The site to be covered on this phage head-tail adapter protein from Bacillales poses a mixed chemical problem. Acidic and basic side chains lie among aromatic rings, spread over strands, helices and loops, so a binder has to bury nonpolar surface while leaving each charge either a partner or access to water.

Target sequence: MNEILFFPVVTTTKDELNQVEISEDFTRQVFCEKESISQDEFFKAGQNGFKPKCVLIVHLLDYQEEQKAKYREKEYSIYRTYERDDEKIELYCEVKSGG

Starting binder, a nanobody: QVQLVESGGGLVQAGGSLRLSCAASGRSLSHWIIGWYRQAPGKQRELVAAINFMGGTEYGDFVKGRFTISRGNAKNTVYLQMNSLSVEDTAVYYCAAARGFSKYPYPAEEEDMKYWGQGTQVTVSS

The predicted pose of the binder on its target:
Amino acid sequence: MNEILFFPVVTTTKDELNQVEISEDFTRQVFCEKESISQDEFFKAGQNGFKPKCVLIVHLLDYQEEQKAKYREKEYSIYRTYERDDEKIELYCEVKSGG
Amino acid sequence: QVQLVESGGGLVQAGGSLRLSCAASGRSLSHWIIGWYRQAPGKQRELVAAINFMGGTEYGDFVKGRFTISRGNAKNTVYLQMNSLSVEDTAVYYCAAARGFSKYPYPAEEEDMKYWGQGTQVTVSS
């Protein structure tokens, strides 16, 4: 694994009026590998309304069930995962839809 | 570390019902595929039912609407409601899990299930 991605981290802070502020920042860096979507996955996910862009592969212990990741400055939504036998997990990604 | 423990098996008369439970420890299974498999003597183990994190379900063809898989409120427990049981449903029933979720129905392959319980016996008498 020679690449990185960032998982979101939720931060809770208080302003000068002691009101709680909640923010989500993509700051938790992990190693990853990127692979292309297979024809079979493209077809199956497409039939269900998803537009897969890539597979991001991370170490299993680095994954905390996040539903988003940022890779090369682009935010992705994770629509499916798959645990491999080699202690890695595949994160099937589409471009984040408008929020 | 995920540990799966089945319960609810036993002896039941044909036409009857049983509810199997699978309890998980160690961590939440909210983003996992969880399934029930069964194996009768002399037969291959086969999928009974599977459920993903979105509540999507898959059933073996032999189920024919008689069984229902569901998650408990805490998402650390999965149930299999079995109705209209026949002698052909006699088997050891196993709870199995794979770490992975899908936002659309995805077939549960037995070889992908990394965690297995010890099984619970279901015996249906005529």
């Amino acid at each position: 694994m020679n690449e990185i991605l960032f998982f979101p981290v939720v931060t809770t802070t208080k302003d000068e009026l002691n009101q709680v502020e909640i923010s989500e920042d993509f700051t938790r860096q992990v190693f990853c590998e990127k692979e292309s979507i297979s024809q079979d996955e493209f077809f199956k996910a497409g039939q269900n309304g998803f537009k897969p862009k890539c597979v991001l592969i991370v170490h299993l212990l680095d994954y905390q069930e996040e539903q988003k990741a940022k890779y090369r400055e682009k935010e992705y939504s994770i629509y499916r995962t798959y645990e491999r036998d080699d202690e890695k997990i595949e994160l099937y990604c589409e471009v984040k839809s408008g929020g | 570390q995920v540990q799966l423990v089945e319960s609810g098996g036993g002896l039941v008369q044909a036409g009857g019902s049983l509810r199997l439970s699978c309890a998980a420890s160690g961590r939440s299974l909210s983003h996992w595929i969880i399934g029930w498999y069964r194996q009768a003597p002399g037969k291959q183990r086969e999928l009974v039912a599977a459920i993903n994190f979105m509540g999507g379900t898959e059933y073996g063809d032999f189920v024919k609407g008689r069984f229902t898989i569901s998650r408990g409120n805490a998402k650390n427990t999965v149930y299999l409601q079995m109705n209209s049981l026949s002698v052909e449903d006699t088997a050891v029933y196993y709870c199995a899990a794979a770490r992975g979720f899908s936002k659309y129905p995805y077939p549960a392959e037995e070889e992908d299930m990394k965690y297995w319980g010890q099984g619970t016996q279901v015996t249906v008498s005529s």

All structures and binding changes here are computed predictions for each variant, not measurements. Residues are numbered sequentially along each chain, not by an antibody scheme. Each trial makes its swaps in the incumbent, the best design so far.

## Trial 1: F101R, Y104F

Predicted binding after F101R and Y104F is weaker. In the starting CDR3, Phe101 lies against target Ile78, Tyr79 and Thr81, pairing backbones with Thr81. Binder Tyr104 hydrogen-bonds to target Glu41 and nestles among Lys44, Ala45, Asn48, Phe50, Tyr79 and Arg80.

The variant cannot be placed reliably. A charge in a largely nonpolar spot or the missing tyrosine hydroxyl could be responsible. The starting design remains the incumbent.

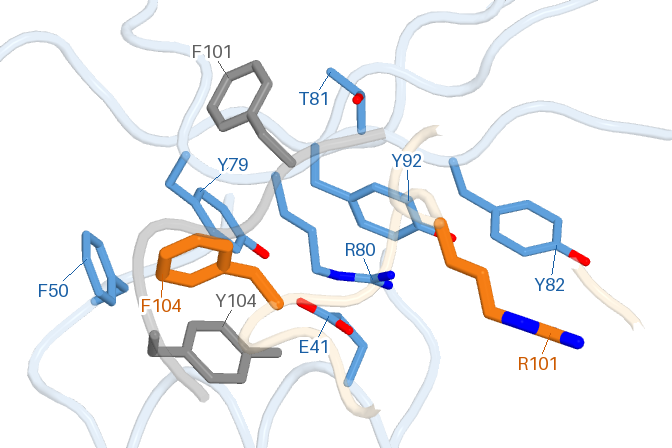
Y104F and F101R laid onto the earlier pose near target Glu41, Phe50 and Thr81, with old side chains gray, new ones orange and target residues blue. Here and below, any dashes link polar atoms that lie close in one sampled model; the discussion ignores those that don't recur across predictions.

## Trial 2: S102W

Introduced into the incumbent, S102W produces essentially no net change in modelled binding. This CDR3 residue rests on target Arg80 as either serine or tryptophan. Binder Arg99, Lys103 and Pro105 gain contacts with target Thr81, Ser77 and Phe50 respectively, while Tyr104 loses target Glu41, Ala45 and Asn48. These shifts may cancel, and the swap is not kept.

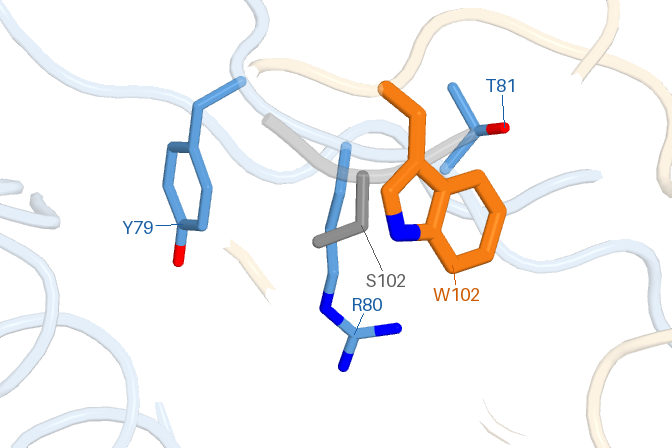
S102W beside target Tyr79, Arg80 and Thr81.

## Trial 3: G100A, Y115L

For predicted binding, G100A with Y115L is strongly detrimental. In CDR3, Gly100 only grazes target Thr81, as Tyr115 does target Glu83. Such light contacts do not explain the loss, and no dependable pose emerges. The loop may need glycine's backbone freedom, but the swaps are not tested separately. Both are dropped.

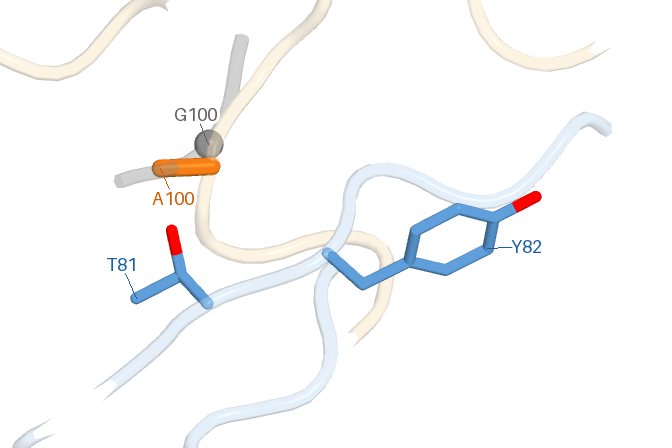
G100A laid onto the earlier pose, near target Thr81 and Tyr82.

## Trial 4: R27W, D112E

Binding after R27W and D112E is predicted to be stronger. Position 27, in CDR1, makes no lasting target contact before or after. In CDR3, Glu112 still leans on target Tyr82 but gives up aspartate's hydrogen bond to it. Binder Tyr104 gains a hydrogen bond to the backbone of target Ala45, so the benefit may be indirect, through a better-seated loop. Both swaps carry forward.

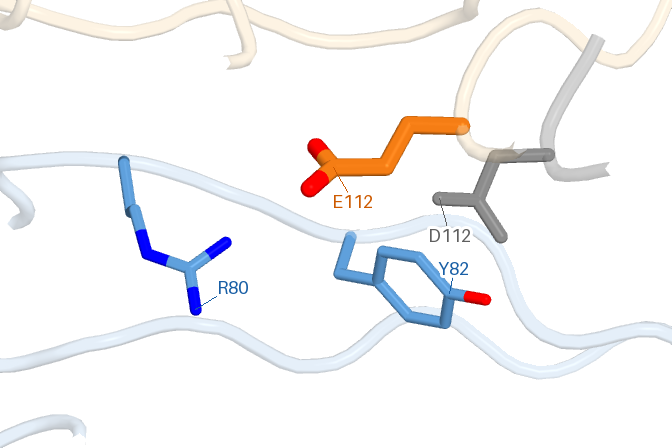
D112E beside target Arg80 and Tyr82.

## Trial 5: Y104W, K114Y

In the incumbent, Y104W and K114Y produce a large loss in computed binding. Beforehand, binder Tyr104 hydrogen-bonds to target Glu41 and Ala45. Binder Lys114 hydrogen-bonds to target Tyr82, touches Glu83 and forms a salt bridge with Asp85.

The variant's placement is uncertain. Tryptophan is bulkier and lacks the hydroxyl, and tyrosine removes a positive charge beside acidic residues; either could hurt. Neither is kept.

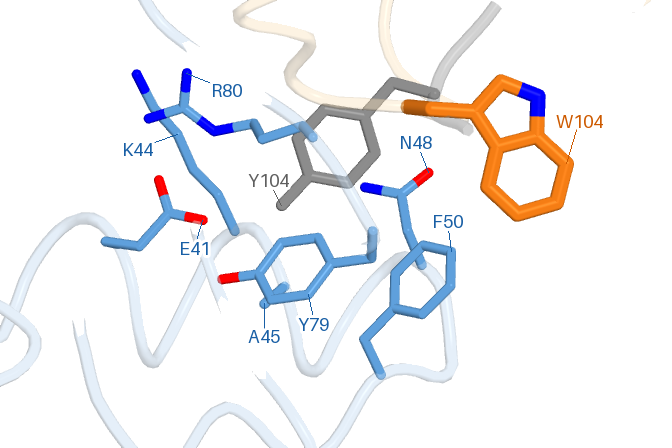
Y104W laid onto the earlier pose among target Glu41, Lys44, Ala45, Phe50 and Tyr79.

## Trial 6: H31F, K103I

For modelled binding, H31F with K103I is highly detrimental. His31 in CDR1 sits against target Glu65, while Lys103 in CDR3 lies along target Phe50 and Tyr79 and pairs backbones with Tyr79. Both swaps put hydrophobic groups in place of polar ones, and the variant finds no convincing pose. This trial cannot divide the blame, and the incumbent stands.

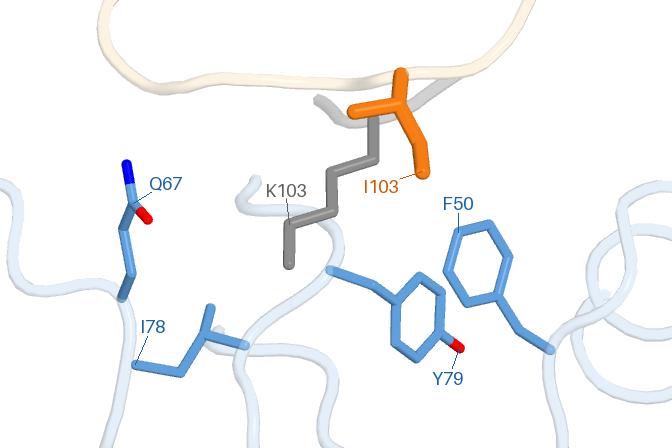
K103I near target Phe50, Gln67, Ile78 and Tyr79.

## Trial 7: H31F, F101Y, K103I

Expected binding after H31F, F101Y and K103I is much weaker, again without a trustworthy pose. The extra swap adds a hydroxyl to binder Phe101, which contacts target Gln67, Ile78, Tyr79 and Thr81. It does not rescue the other two, but that says little about tyrosine on its own. All three are dropped.

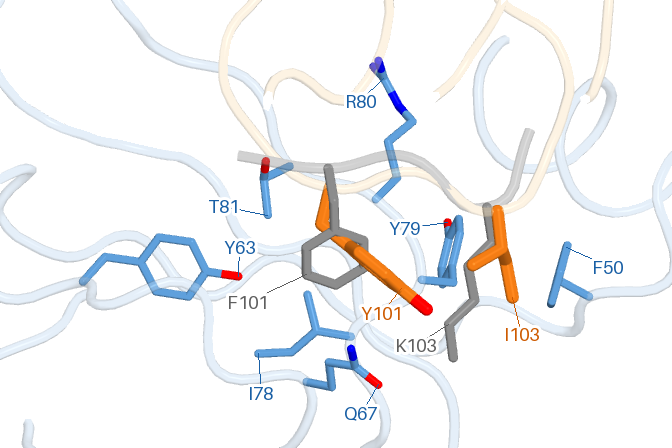
F101Y and K103I near target Phe50, Gln67, Ile78, Tyr79 and Thr81.

## Trial 8: L29G, W32L

Introduced together, L29G and W32L produce a gain in predicted binding. Neither CDR1 position does much directly: Gly29 now brushes target Glu65, and Leu32 loses tryptophan's faint contact with it. Their neighbours change more, as Trp27 settles against Glu65 and the backbones of Ser30 and His31 hydrogen-bond to it. Less bulk and more flexibility plausibly let the loop close around the carboxylate. This becomes the incumbent.

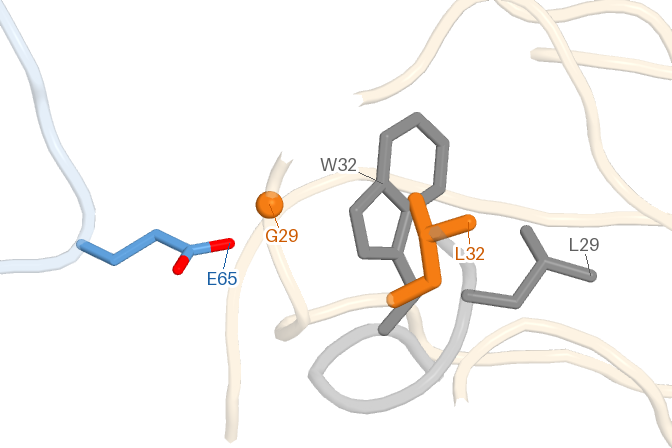
L29G and W32L near target Glu65, with the old binder laid onto the new pose.

## Trial 9: I33G

For computed binding, I33G is strongly detrimental in this incumbent. The CDR1 position has no stable target contact either way, yet binder Tyr104 loses target Lys44 and its bond to the Ala45 backbone, and binder Tyr115 leaves target Glu83. The effect appears to travel through the nanobody to CDR3, so it may depend on the surrounding residues. The swap is not adopted here.

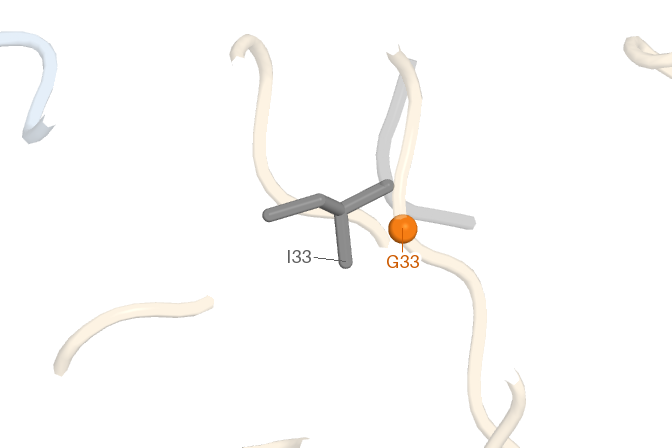
I33G, with no target residue close enough to draw.

## Trial 10: W27Y, R99K, F101E

Binding after W27Y, R99K and F101E is predicted to be far weaker. In the incumbent, Trp27 touches target Glu65, Arg99 spans target Leu60 and Glu83, and Phe101 covers target Gln67 and the strand from Ile78 to Thr81. No reliable pose results. Replacing a well-packed ring with a carboxylate is the most drastic change and the likeliest cause, though it is not isolated. The incumbent stays.

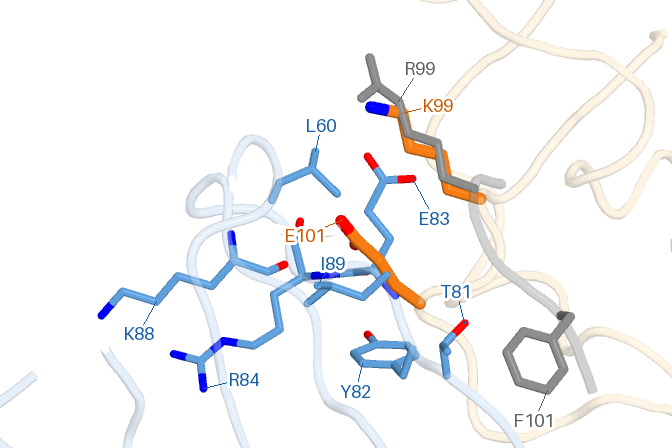
F101E and R99K laid onto the earlier pose near target Leu60, Thr81, Tyr82 and Glu83.

## Trial 11: M54L, A98V, K114R

Added to the incumbent, M54L, A98V and K114R produce a gain in modelled binding. Position 54 in CDR2 remains without a regular target partner. In CDR3, Val98 presses against target Glu83, which alanine hardly reaches. Arg114 keeps lysine's hydrogen bonds to target Tyr82 and the Glu83 backbone, but not its salt bridge with Asp85. Fuller packing around Glu83 is a plausible reason, although credit belongs to the set. All three carry forward.

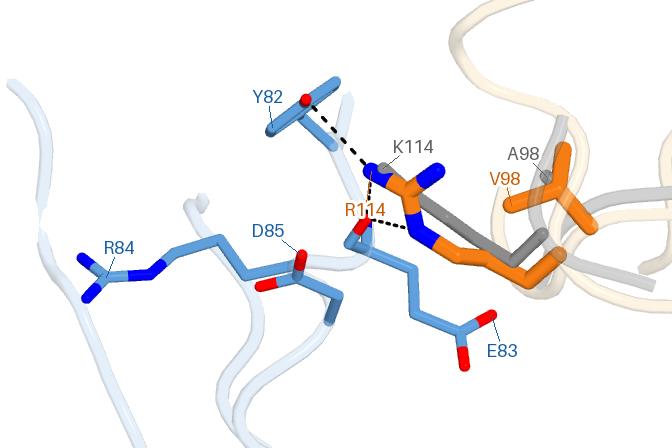
K114R and A98V beside target Tyr82, Glu83, Arg84 and Asp85.

## Trial 12: N52S

For predicted binding, N52S is detrimental. Neither residue at this CDR2 position holds the target. Even so, binder Tyr104 loses target Lys44 and the Ala45 backbone bond, and binder Glu112 loses a salt bridge it has by now formed with target Arg80. Binder Tyr106 gains contact with Arg80. Asparagine may help support CDR3, and it is retained.

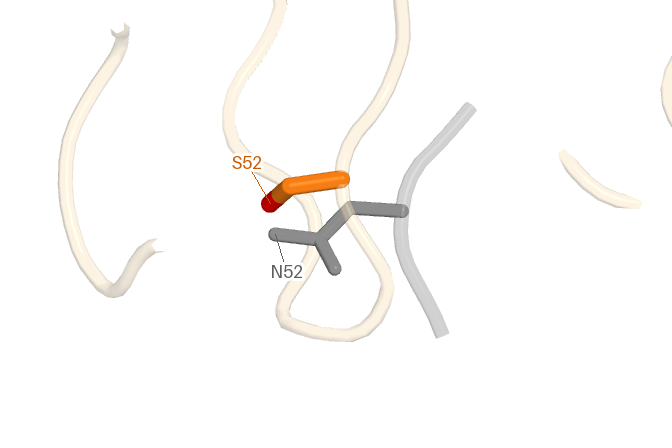
N52S, with no target residue within drawing range.

## Trial 13: K103F, Y104H, Y115E

Computed binding after K103F, Y104H and Y115E is much weaker, and the pose is unresolved. In the incumbent, Lys103 and Tyr104 share target Phe50 and Tyr79, while Tyr115 hydrogen-bonds to target Glu83. Histidine may be too short to reach Tyr104's partners, Glu115 may repel Glu83, and phenylalanine removes lysine's charge and flexibility. None is kept.

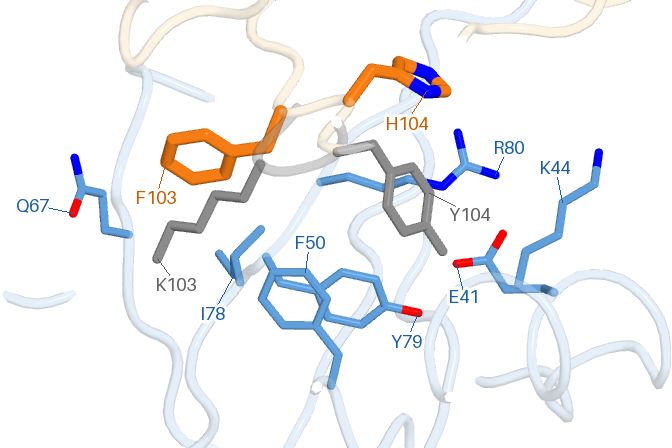
Y104H and K103F near target Glu41, Lys44, Phe50 and Tyr79.

## Trial 14: K103I

On its own in the incumbent, K103I produces a large loss in predicted binding. Isoleucine preserves the contacts with target Phe50 and Tyr79, including the backbone pairing. Elsewhere, binder Phe101 loses target Gln67, Tyr104 its bond to target Ala45, and Glu112 its bridge to target Arg80, despite other gains at target Arg80 and Glu83.

A branched, uncharged side chain seems to seat the loop differently, which may also contribute to trials 6 and 7. Lys103 stays.

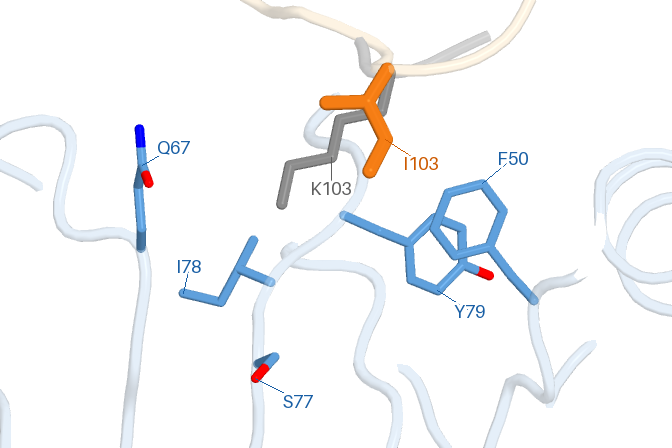
K103I beside target Phe50, Gln67, Ser77, Ile78 and Tyr79.

## Trial 15: G29L, E112D, R114K

For expected binding, restoring three starting residues with G29L, E112D and R114K is strongly detrimental. Binder Asp112 trades the salt bridge with target Arg80 for a hydrogen bond to Tyr82. Binder Lys114 regains target Asp85 but lacks arginine's hydrogen bonds to Tyr82 and Glu83. In CDR1, Ser30 and His31 lose their hydrogen bonds to target Glu65, consistent with Gly29 enabling that grip. The incumbent is unchanged.

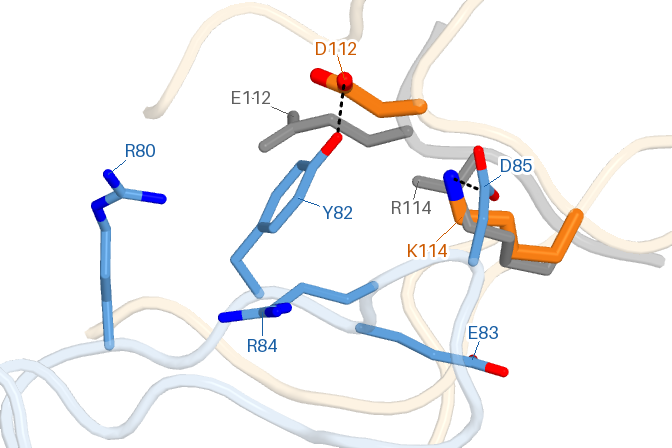
R114K and E112D near target Arg80, Tyr82, Glu83 and Asp85.

## Trial 16: W27L, G29H, V98N

Modelled binding after W27L, G29H and V98N is far weaker. In CDR1, Leu27 loses tryptophan's now marginal contact with target Glu65, while His29 skims it as glycine does. Polar Asn98 only brushes target Tyr82 and Glu83, giving up valine's packing. Binder Arg99, Phe101 and Tyr104 also lose target Leu60, Gln67 and the Ala45 backbone bond respectively, suggesting a wider loosening of CDR3. The swaps are discarded.

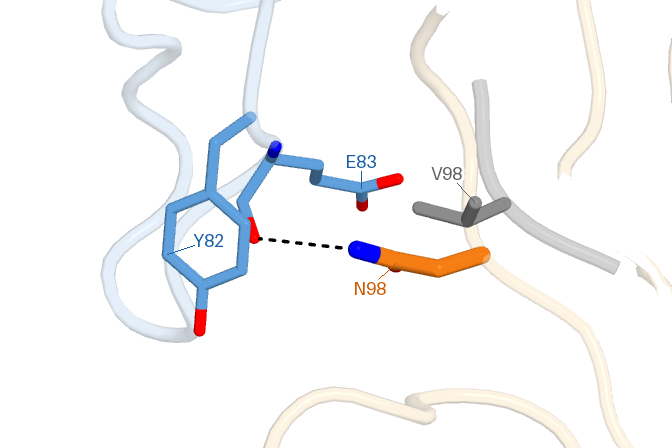
V98N beside target Tyr82 and Glu83.

## Trial 17: W27N, H31A

Introduced into the incumbent, W27N and H31A produce a loss in computed binding. Binder Ala31 scarcely meets target Glu65, where histidine offers both packing and a backbone hydrogen bond, and Asn27 makes no lasting contact. Binder Ser30 also loses its backbone bond to Glu65, and Phe101 slips off target Arg80. The smaller side chains probably cradle the glutamate less well. Neither is kept.

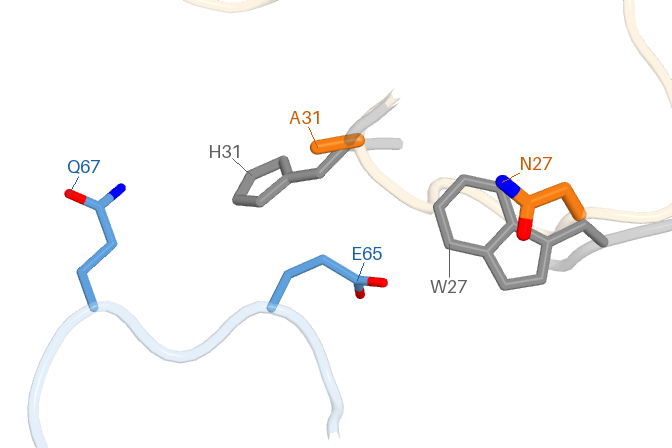
H31A and W27N near target Glu65 and Gln67.

## Trial 18: I33G

For predicted binding, I33G is now beneficial, and it is kept. Position 33 still has no stable target contact, while binder Phe101 and Glu112 lose their packing and salt bridge with target Arg80, so the contacts do not explain the gain. Unlike in trial 9, binder Tyr104 keeps its partners. The two backgrounds differ only by M54L, A98V and K114R, which suggests that this set changes how the nanobody accommodates glycine.

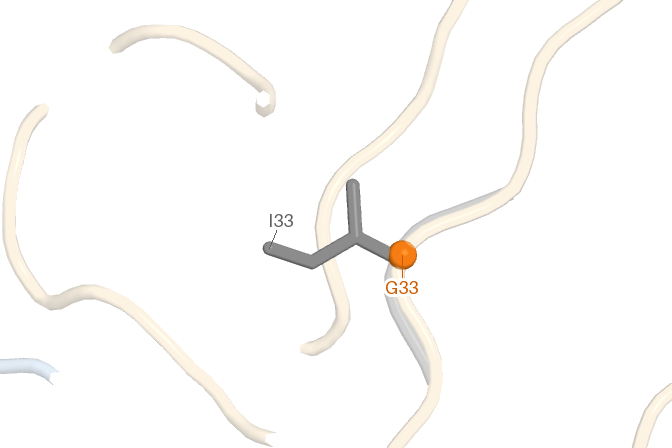
I33G, with no target residue near enough to appear.

## The resulting design

The design from trial 18 is the best overall, with far better predicted binding than the start and a confidently modelled interface. It carries R27W, L29G, W32L, I33G, M54L, A98V, D112E and K114R.

Final sequence: QVQLVESGGGLVQAGGSLRLSCAASGWSGSHLGIGWYRQAPGKQRELVAAINFLGGTEYGDFVKGRFTISRGNAKNTVYLQMNSLSVEDTAVYYCAAVRGFSKYPYPAEEEEMRYWGQGTQVTVSS

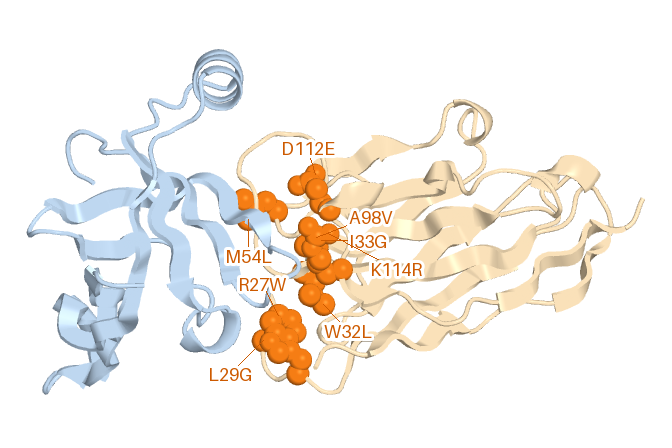
The whole final complex, with the target pale blue, the binder pale orange and side chains that differ from the start as orange spheres.

## What this target wants

The predictions favor a CDR3 that pairs backbones with target Tyr79 and Thr81. On the binder they favor a nonpolar ring at 101, a flexible lysine at 103, and a tyrosine at 104 that reaches target Glu41 and the Ala45 backbone. Around target Tyr82 and Glu83, the preferred binder set is a compact hydrophobic Val98 with Arg99, Glu112, Arg114 and Tyr115, which supply packing and hydrogen bonds. In CDR1, Gly29 accompanies a hold on target Glu65 through Trp27, Ser30 and His31.

The predictions disfavor isoleucine at binder position 103 and serine at 52. On the weaker evidence of combined swaps, they also disfavor charge at 101, replacing Tyr104 or Gly100, a polar residue at 98 and trimming the CDR1 rings at 27 and 31. Individual salt bridges appear expendable, and residues off the interface need judging in context: glycine at 33 is favored only in the background containing Leu54, Val98 and Arg114.